# Shaping a nanobody against a putative lumazine-binding protein

An arginine stands among acidic side chains on a helix of the target, a putative lumazine-binding protein from Palleronia. The site spanned this helix and the neighboring strands and loop. Every structure and binding outcome described here came from computation, not measurement.

Target sequence: MGAEDAARATLEQFIDATARRDLSLMRSLFHADAAFSGRLGQREVVGSIYPFFDHLAQNEVYSTYAARIVALSAAPGCAGARLEQRELFGATWDTFLHLRDGPEGWQITAMLSCPRA

Starting nanobody: QVQLVESGGGSVQAGGSLRLSCVASGDTYSLMLMGWFRQAPGKEREGVAALRRRIGGTYYADSVKGRFTVSLDNAKNTVYLQMNSLKPEDTALYYCAATVWSFFGPLNPSYYDYWGQGTQVTVSA

Co-folded model of the target and the binder:
Amino acid sequence: MGAEDAARATLEQFIDATARRDLSLMRSLFHADAAFSGRLGQREVVGSIYPFFDHLAQNEVYSTYAARIVALSAAPGCAGARLEQRELFGATWDTFLHLRDGPEGWQITAMLSCPRA
Amino acid sequence: QVQLVESGGGSVQAGGSLRLSCVASGDTYSLMLMGWFRQAPGKEREGVAALRRRIGGTYYADSVKGRFTVSLDNAKNTVYLQMNSLKPEDTALYYCAATVWSFFGPLNPSYYDYWGQGTQVTVSA
């Protein structure tokens, strides 16, 4: 499986985990030291990924949620992506993700969430 | 751009079987959902079966559960609909569809970006 295929599979699992609020799957998709920046509720956050996991655990994701991969750029062992996520936590988001292939498979190492509305 | 071409339609007696094929071409890499829809004369287009391309999951209309099976051959970029135990009520123009979106309710035709021309299935009593 090439880098682009593996990255797409990881991103599609991220979307599914978001839609289902599957916290176990979601955590497994991220490197333990992954970073997060962006809006969570009324707060701007720059730090670790764990506030994002807490936010997903505490907030509903409705059946109107939809997402697509706007762009994906892959190289051997790494990738960057931009997703559009609609109907999530009351907004539409541009979500940027960095991914790498490591000892435990492909994982997300950074997430940046930018609300559109 | 993605092009979808259906084949395998035809006429069959009730109780029979048909297998529809849909070949996808173009920029198929971005597709997340693929599925089959149908429209009988005088009725609205309805979802029949759909699948998630990479992460699994199949979805079926209640009227076809247990009789129809959707499957995908990624190497050939081809989605199939195996239709068994056909009934006159299954008579319709069958469309293949695909989308770059992932969403709940994969049988909702409003969310699909790409559509084939359709292949006719006619089931006689």

Numbering runs sequentially along each chain, without an antibody scheme. The arginine, target R8, lay between the acids E4 and D5 on one side and E12 and D16 on the other. The nanobody's CDR1 and CDR2 loops addressed this helix, while CDR3 lay along target S63 to R68. Each candidate made replacements in the reference, the best nanobody so far, and was compared with it.

## 1. S30F

With S30F in CDR1, predicted binding was much weaker. The serine had only grazed target R8, and the candidate could not be placed reliably on the target. A phenyl ring may have needed more room than was available.

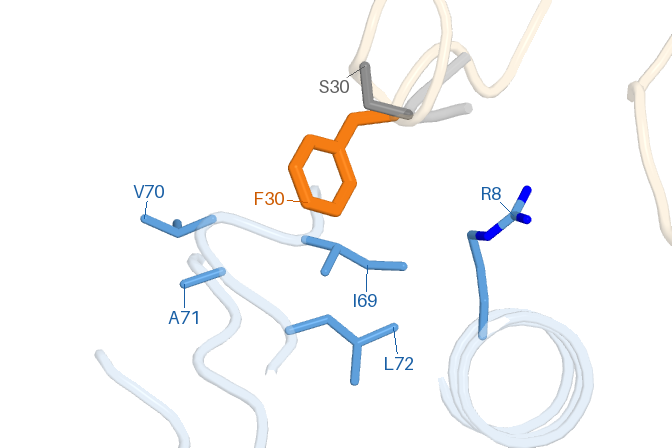
S30F beside target R8 and I69 to L72, with the old side chain gray, the new one orange and target residues blue. In every panel, a dashed line is a polar contact in that particular model; the text goes by what most predictions agree on, which may be fewer bonds.

## 2. S30A and M32A

Replacing both S30 and M32 with alanine was expected to reduce affinity greatly, and no dependable complex emerged. Binder M32 had bridged helix and strand, touching target E12, I15, R68 and I69. Losing that nonpolar filling was a plausible cause, although S30A may have contributed.

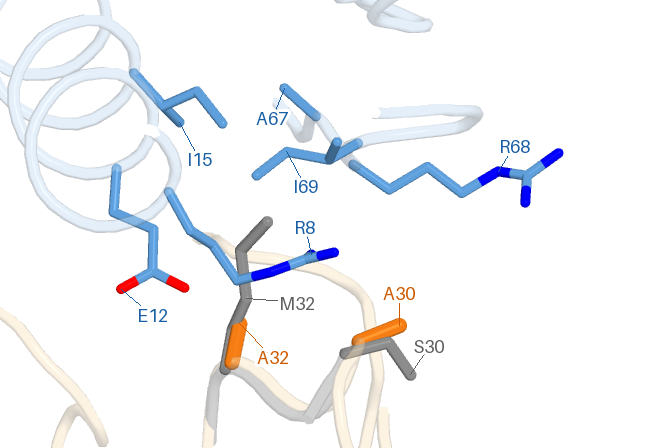
M32A and S30A with target R8, E12, I15 and A67 to I69.

## 3. V100R

The CDR3 replacement V100R ranked far lower. Valine had brushed target A67 and R68, whereas the arginine candidate had no trustworthy placement. A long, charged side chain may have been difficult to accommodate there.

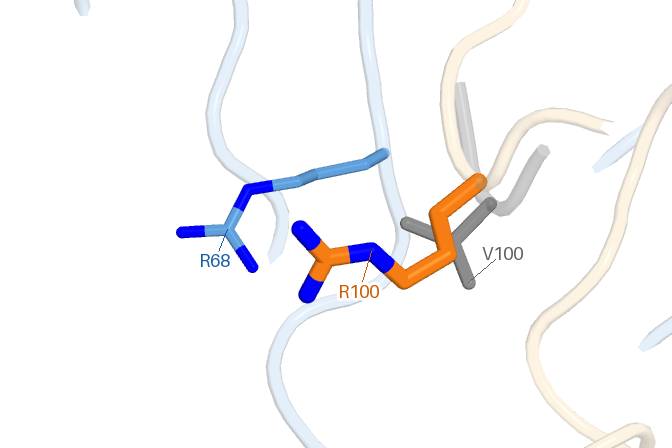
V100R next to target R68.

## 4. S102V

S102V was predicted to destabilize the complex severely, leaving the binding geometry uncertain. Binder S102 had formed a backbone-to-backbone hydrogen bond with target A67. Valine has the same backbone groups, so its branched side chain perhaps hindered their close approach.

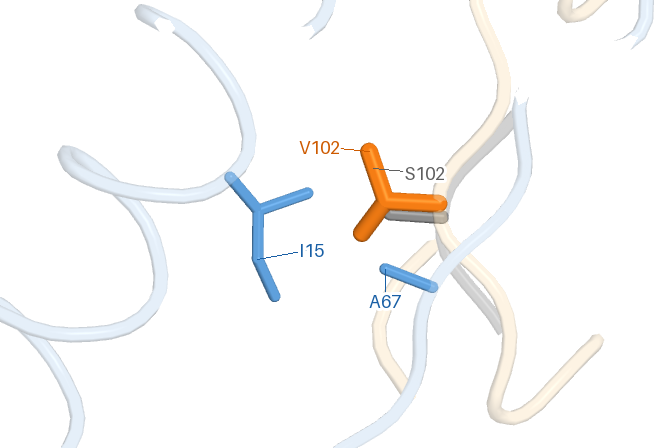
S102V with target I15 and A67.

## 5. W101I and F104L

The candidate combining W101I and F104L in CDR3 was expected to be a much weaker binder. The tryptophan had covered target A66, A67, R68, E84 and R86, and the phenylalanine had rested on target S63. With both rings gone and no reliable structure, their effects could not be separated.

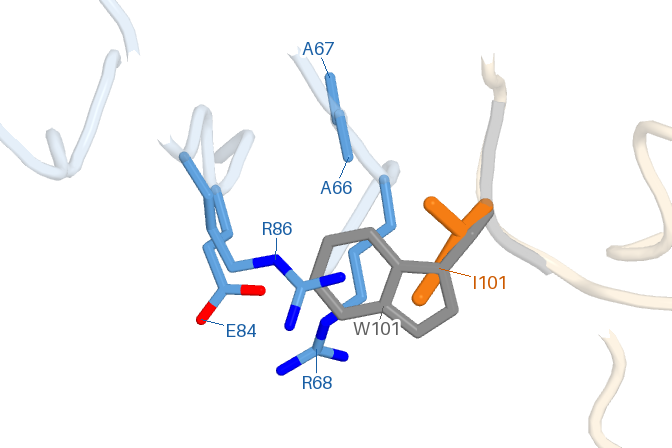
W101I with target A66 to R68, E84 and R86.

## 6. Y29F and S30R

Predicted binding was far weaker with Y29F and S30R, and no convincing arrangement was found. Binder Y29 had lain against target E4, D5 and R8, hydrogen bonding to D5. Phenylalanine lacks the tyrosine hydroxyl, while the new arginine brought bulk and like charge near target R8. Either could have mattered.

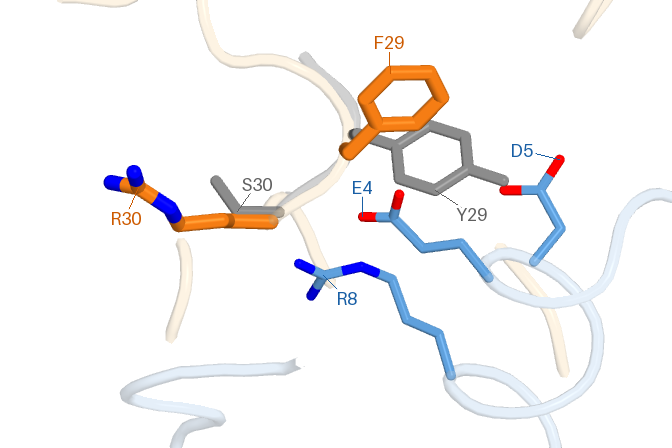
Y29F and S30R with target E4, D5 and R8.

## 7. R54Y and I55L

Together, the CDR2 replacements R54Y and I55L ranked far lower. Binder R54 had formed a salt bridge with target E12 despite the nearby positive R8, and binder I55 had touched target E12 and D16. Tyrosine could not supply that charge pair, but the unresolved complex left the cause open.

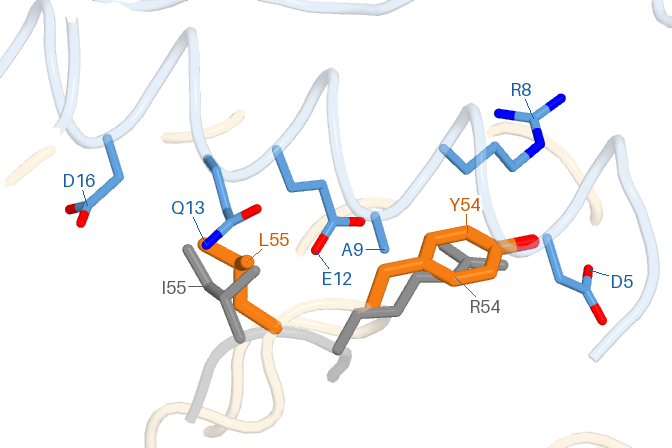
R54Y and I55L with target D5, R8, A9, E12, Q13 and D16.

## 8. R54P and F103N

R54P with F103N was expected to reduce affinity sharply. Proline removed the charge facing target E12 and would constrain CDR2, while asparagine removed the ring lying on target A66. The candidate had no credible binding position, and neither replacement could be singled out.

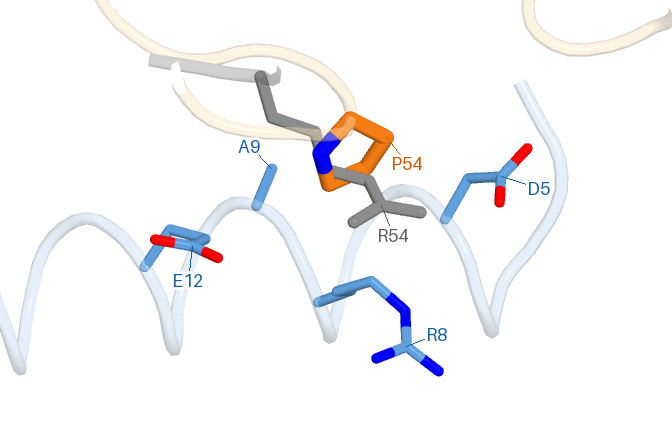
R54P with target D5, R8, A9 and E12.

## 9. V100D

V100D gave weaker predicted binding. Although the valine had skimmed target A67 and R68, an opposite charge near that arginine produced no dependable complex. Taken with V100R, this suggested that the position disfavored charge of either sign.

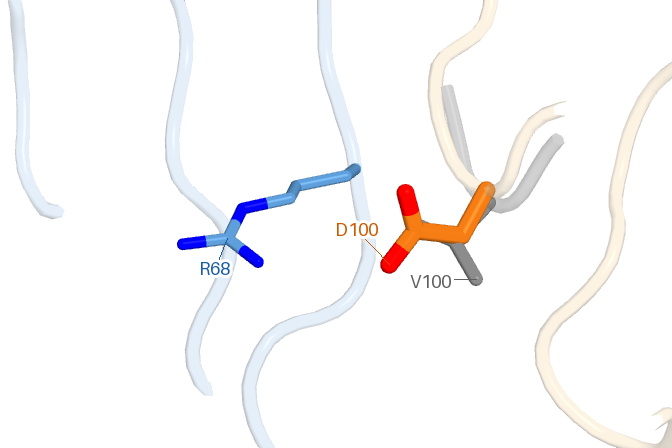
V100D next to target R68.

## 10. F104L

F104L alone was expected to enhance affinity greatly, and this candidate became the reference. Whereas phenylalanine had rested on target S63, leucine settled against target A19 and R20. Binder Y111 also gained a hydrogen bond to the backbone of target T64. The smaller side chain apparently fitted the helix better, and the result pointed to W101I as the liability in candidate 5.

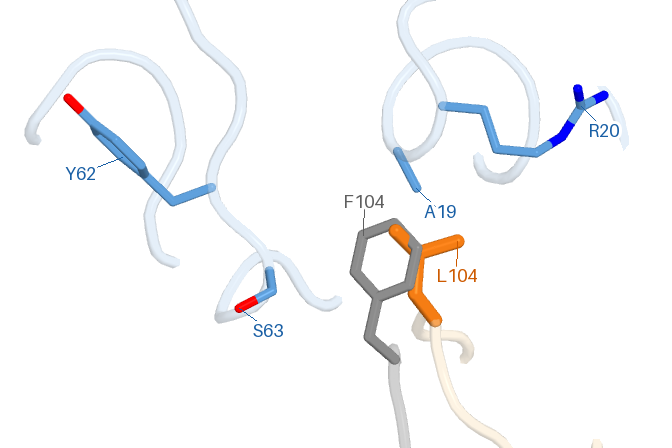
F104L with target A19, R20, Y62 and S63.

## 11. Y29D and R54Y

The candidate with Y29D and R54Y ranked lower than the new reference. Binder D29 gave up the hydrogen bond to target D5, made a backbone one with target R8, and sat near the like-charged target E4. Binder Y54 touched target R8, A9 and E12, but a backbone hydrogen bond replaced the E12 salt bridge. Binder M32 also lost target I15 and R68.

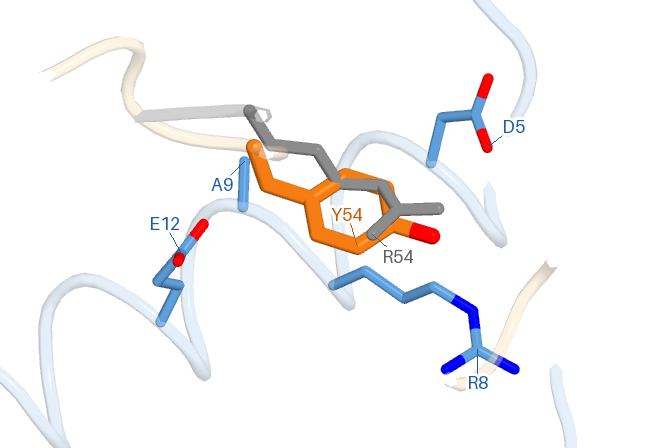
R54Y with target D5, R8, A9 and E12.

## 12. R54Y

By itself, R54Y was predicted to destabilize the complex markedly. The salt bridge to target E12 again gave way to a backbone hydrogen bond, binder M32 left target I15 and R68, and binder I55 left target D16. The charge pair probably held the neighboring contacts in place. The milder loss in candidate 11 suggested that Y29D had partly compensated.

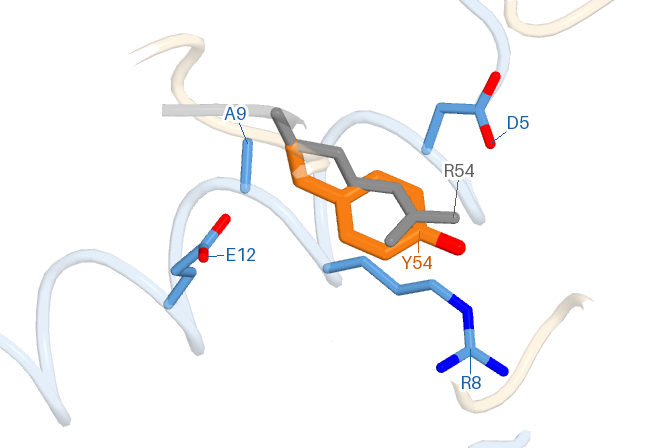
R54Y with target D5, R8, A9 and E12.

## 13. Y29D and N108L

Pairing Y29D with N108L in CDR3 gave stronger predicted binding, and both were carried forward. Binder position 29 lost the tyrosine's contacts and put a negative charge near target E4, while position 108 made no lasting target contact before or after. Binder R54 gained a salt bridge with target D5, but binder L104 lost target R20 and Y111 lost its hydrogen bond. These mixed changes did not clearly explain the gain or assign it to either replacement.

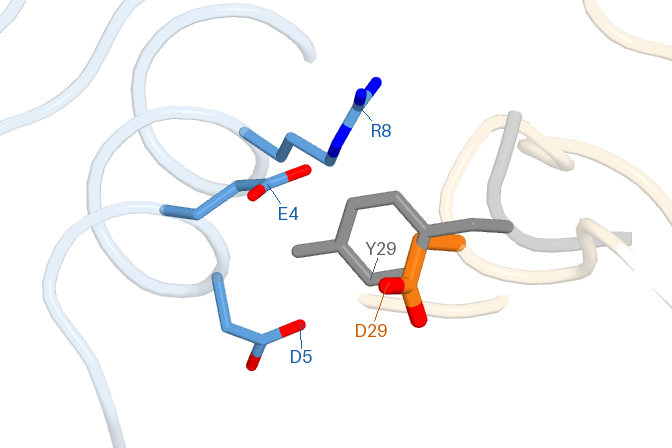
Y29D with target E4, D5 and R8.

## 14. Y111R

The Y111R candidate was expected to be a stronger binder and became the reference. In CDR3, the tyrosine had leaned on target A66, whereas arginine hydrogen bonded to the backbone of target S63, T64 and Y65. Its reach and multiple donors probably suited the loop's carbonyl oxygens. Binder I55 also reached target A9, and binder L104 regained target R20.

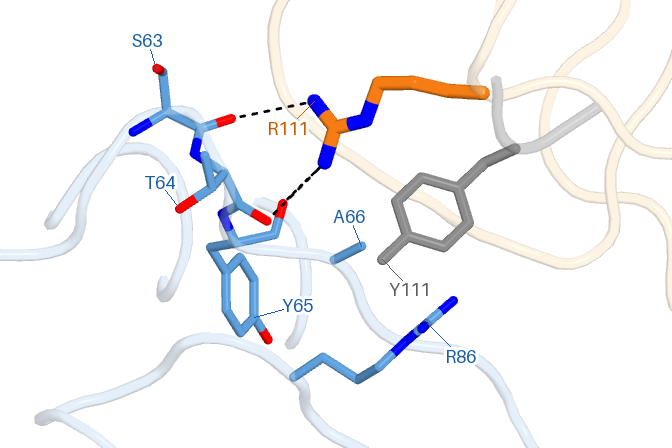
Y111R with target S63 to A66 and R86.

## 15. I55L

I55L was expected to reduce affinity. Leucine kept target E12, Q13 and D16, but both it and binder R54 lost target A9. Isoleucine, which branches closer to the backbone, seemed to match the helix surface better.

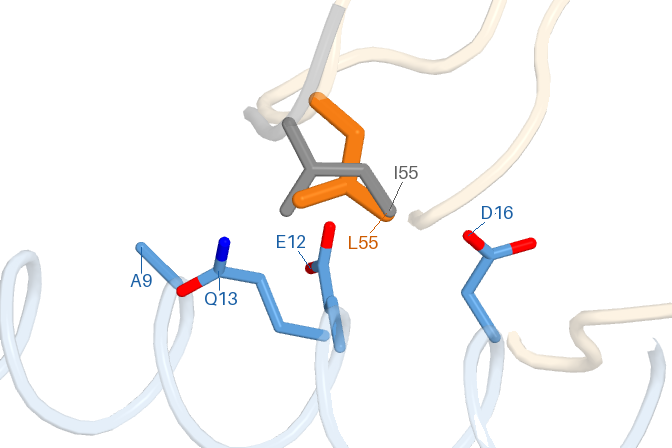
I55L with target A9, E12, Q13 and D16.

## 16. V100A

Predicted binding was essentially unchanged by V100A, so the reference kept valine. Alanine made the same glancing contact with target A67 and R68. The position thus appeared to accept either small, uncharged side chain.

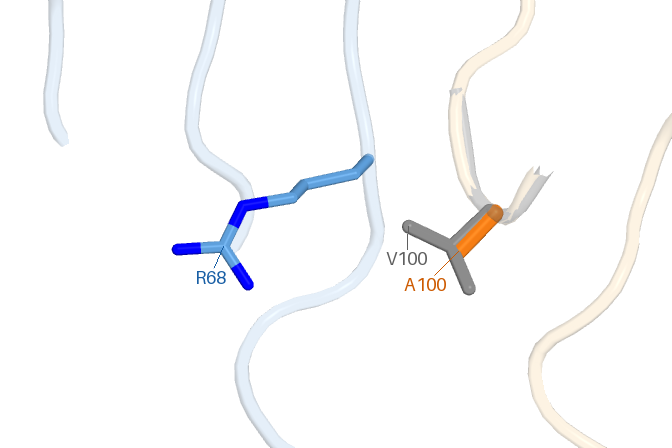
V100A next to target R68.

## 17. W101L

W101L was predicted to destabilize the complex. Of the patch that tryptophan had covered, leucine retained only target R68, and binder R111 lost its hydrogen bonds to target S63 and Y65. As W101I had implied, an aliphatic side chain seemed too small to stand in for the broad indole ring.

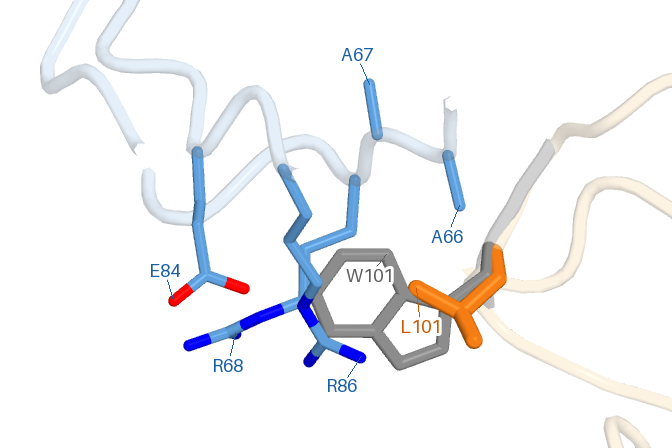
W101L with target A66 to R68, E84 and R86.

## 18. I55Y

The I55Y candidate ranked lower. Tyrosine touched target Q13 and D16 but lost A9 and E12, although binder R54 gained a backbone hydrogen bond with target E12. Like leucine, it apparently followed the helix less closely than isoleucine.

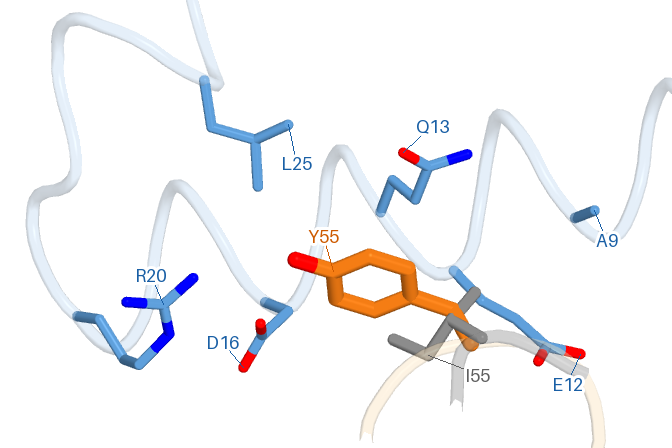
I55Y with target A9, E12, Q13, D16, R20 and L25.

## What the target favored

Candidate 14 was the best overall, carrying Y29D, F104L, N108L and Y111R. It ranked far higher than the starting nanobody, and its interface was predicted with confidence.

Final nanobody: QVQLVESGGGSVQAGGSLRLSCVASGDTDSLMLMGWFRQAPGKEREGVAALRRRIGGTYYADSVKGRFTVSLDNAKNTVYLQMNSLKPEDTALYYCAATVWSFLGPLLPSRYDYWGQGTQVTVSA

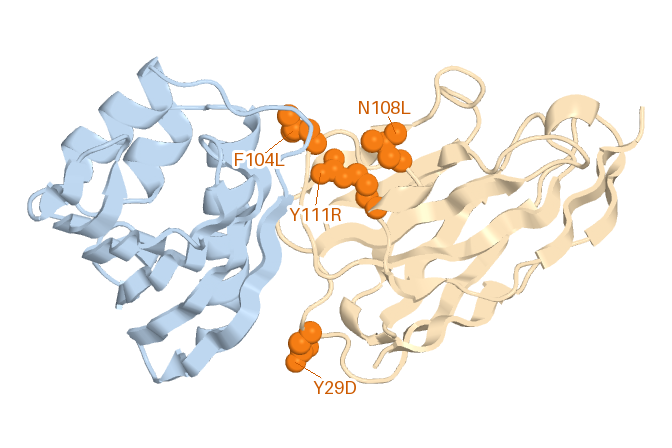
The final complex, with the target pale blue, the binder pale orange and side chains that differ from the start as orange spheres.

Along the target helix, the predictions favored binder R54 paired with E12, isoleucine at 55 spanning A9 to D16, and leucine at 104 against A19 and R20. Binder M32 filled the space between helix and strand, though it was never replaced alone.

On the target's strands and loop, they favored a broad tryptophan at binder position 101, serine at 102 with its backbone bonded to A67, and arginine at 111 donating hydrogen bonds to the backbone of S63 to Y65. Binder D29 and L108 were favored as a pair, for unclear reasons.

The predictions argued against bulk at binder position 30, charge at 100, valine at 102, smaller aliphatic residues at 101, leucine or tyrosine at 55, and giving up the salt bridge between binder R54 and target E12.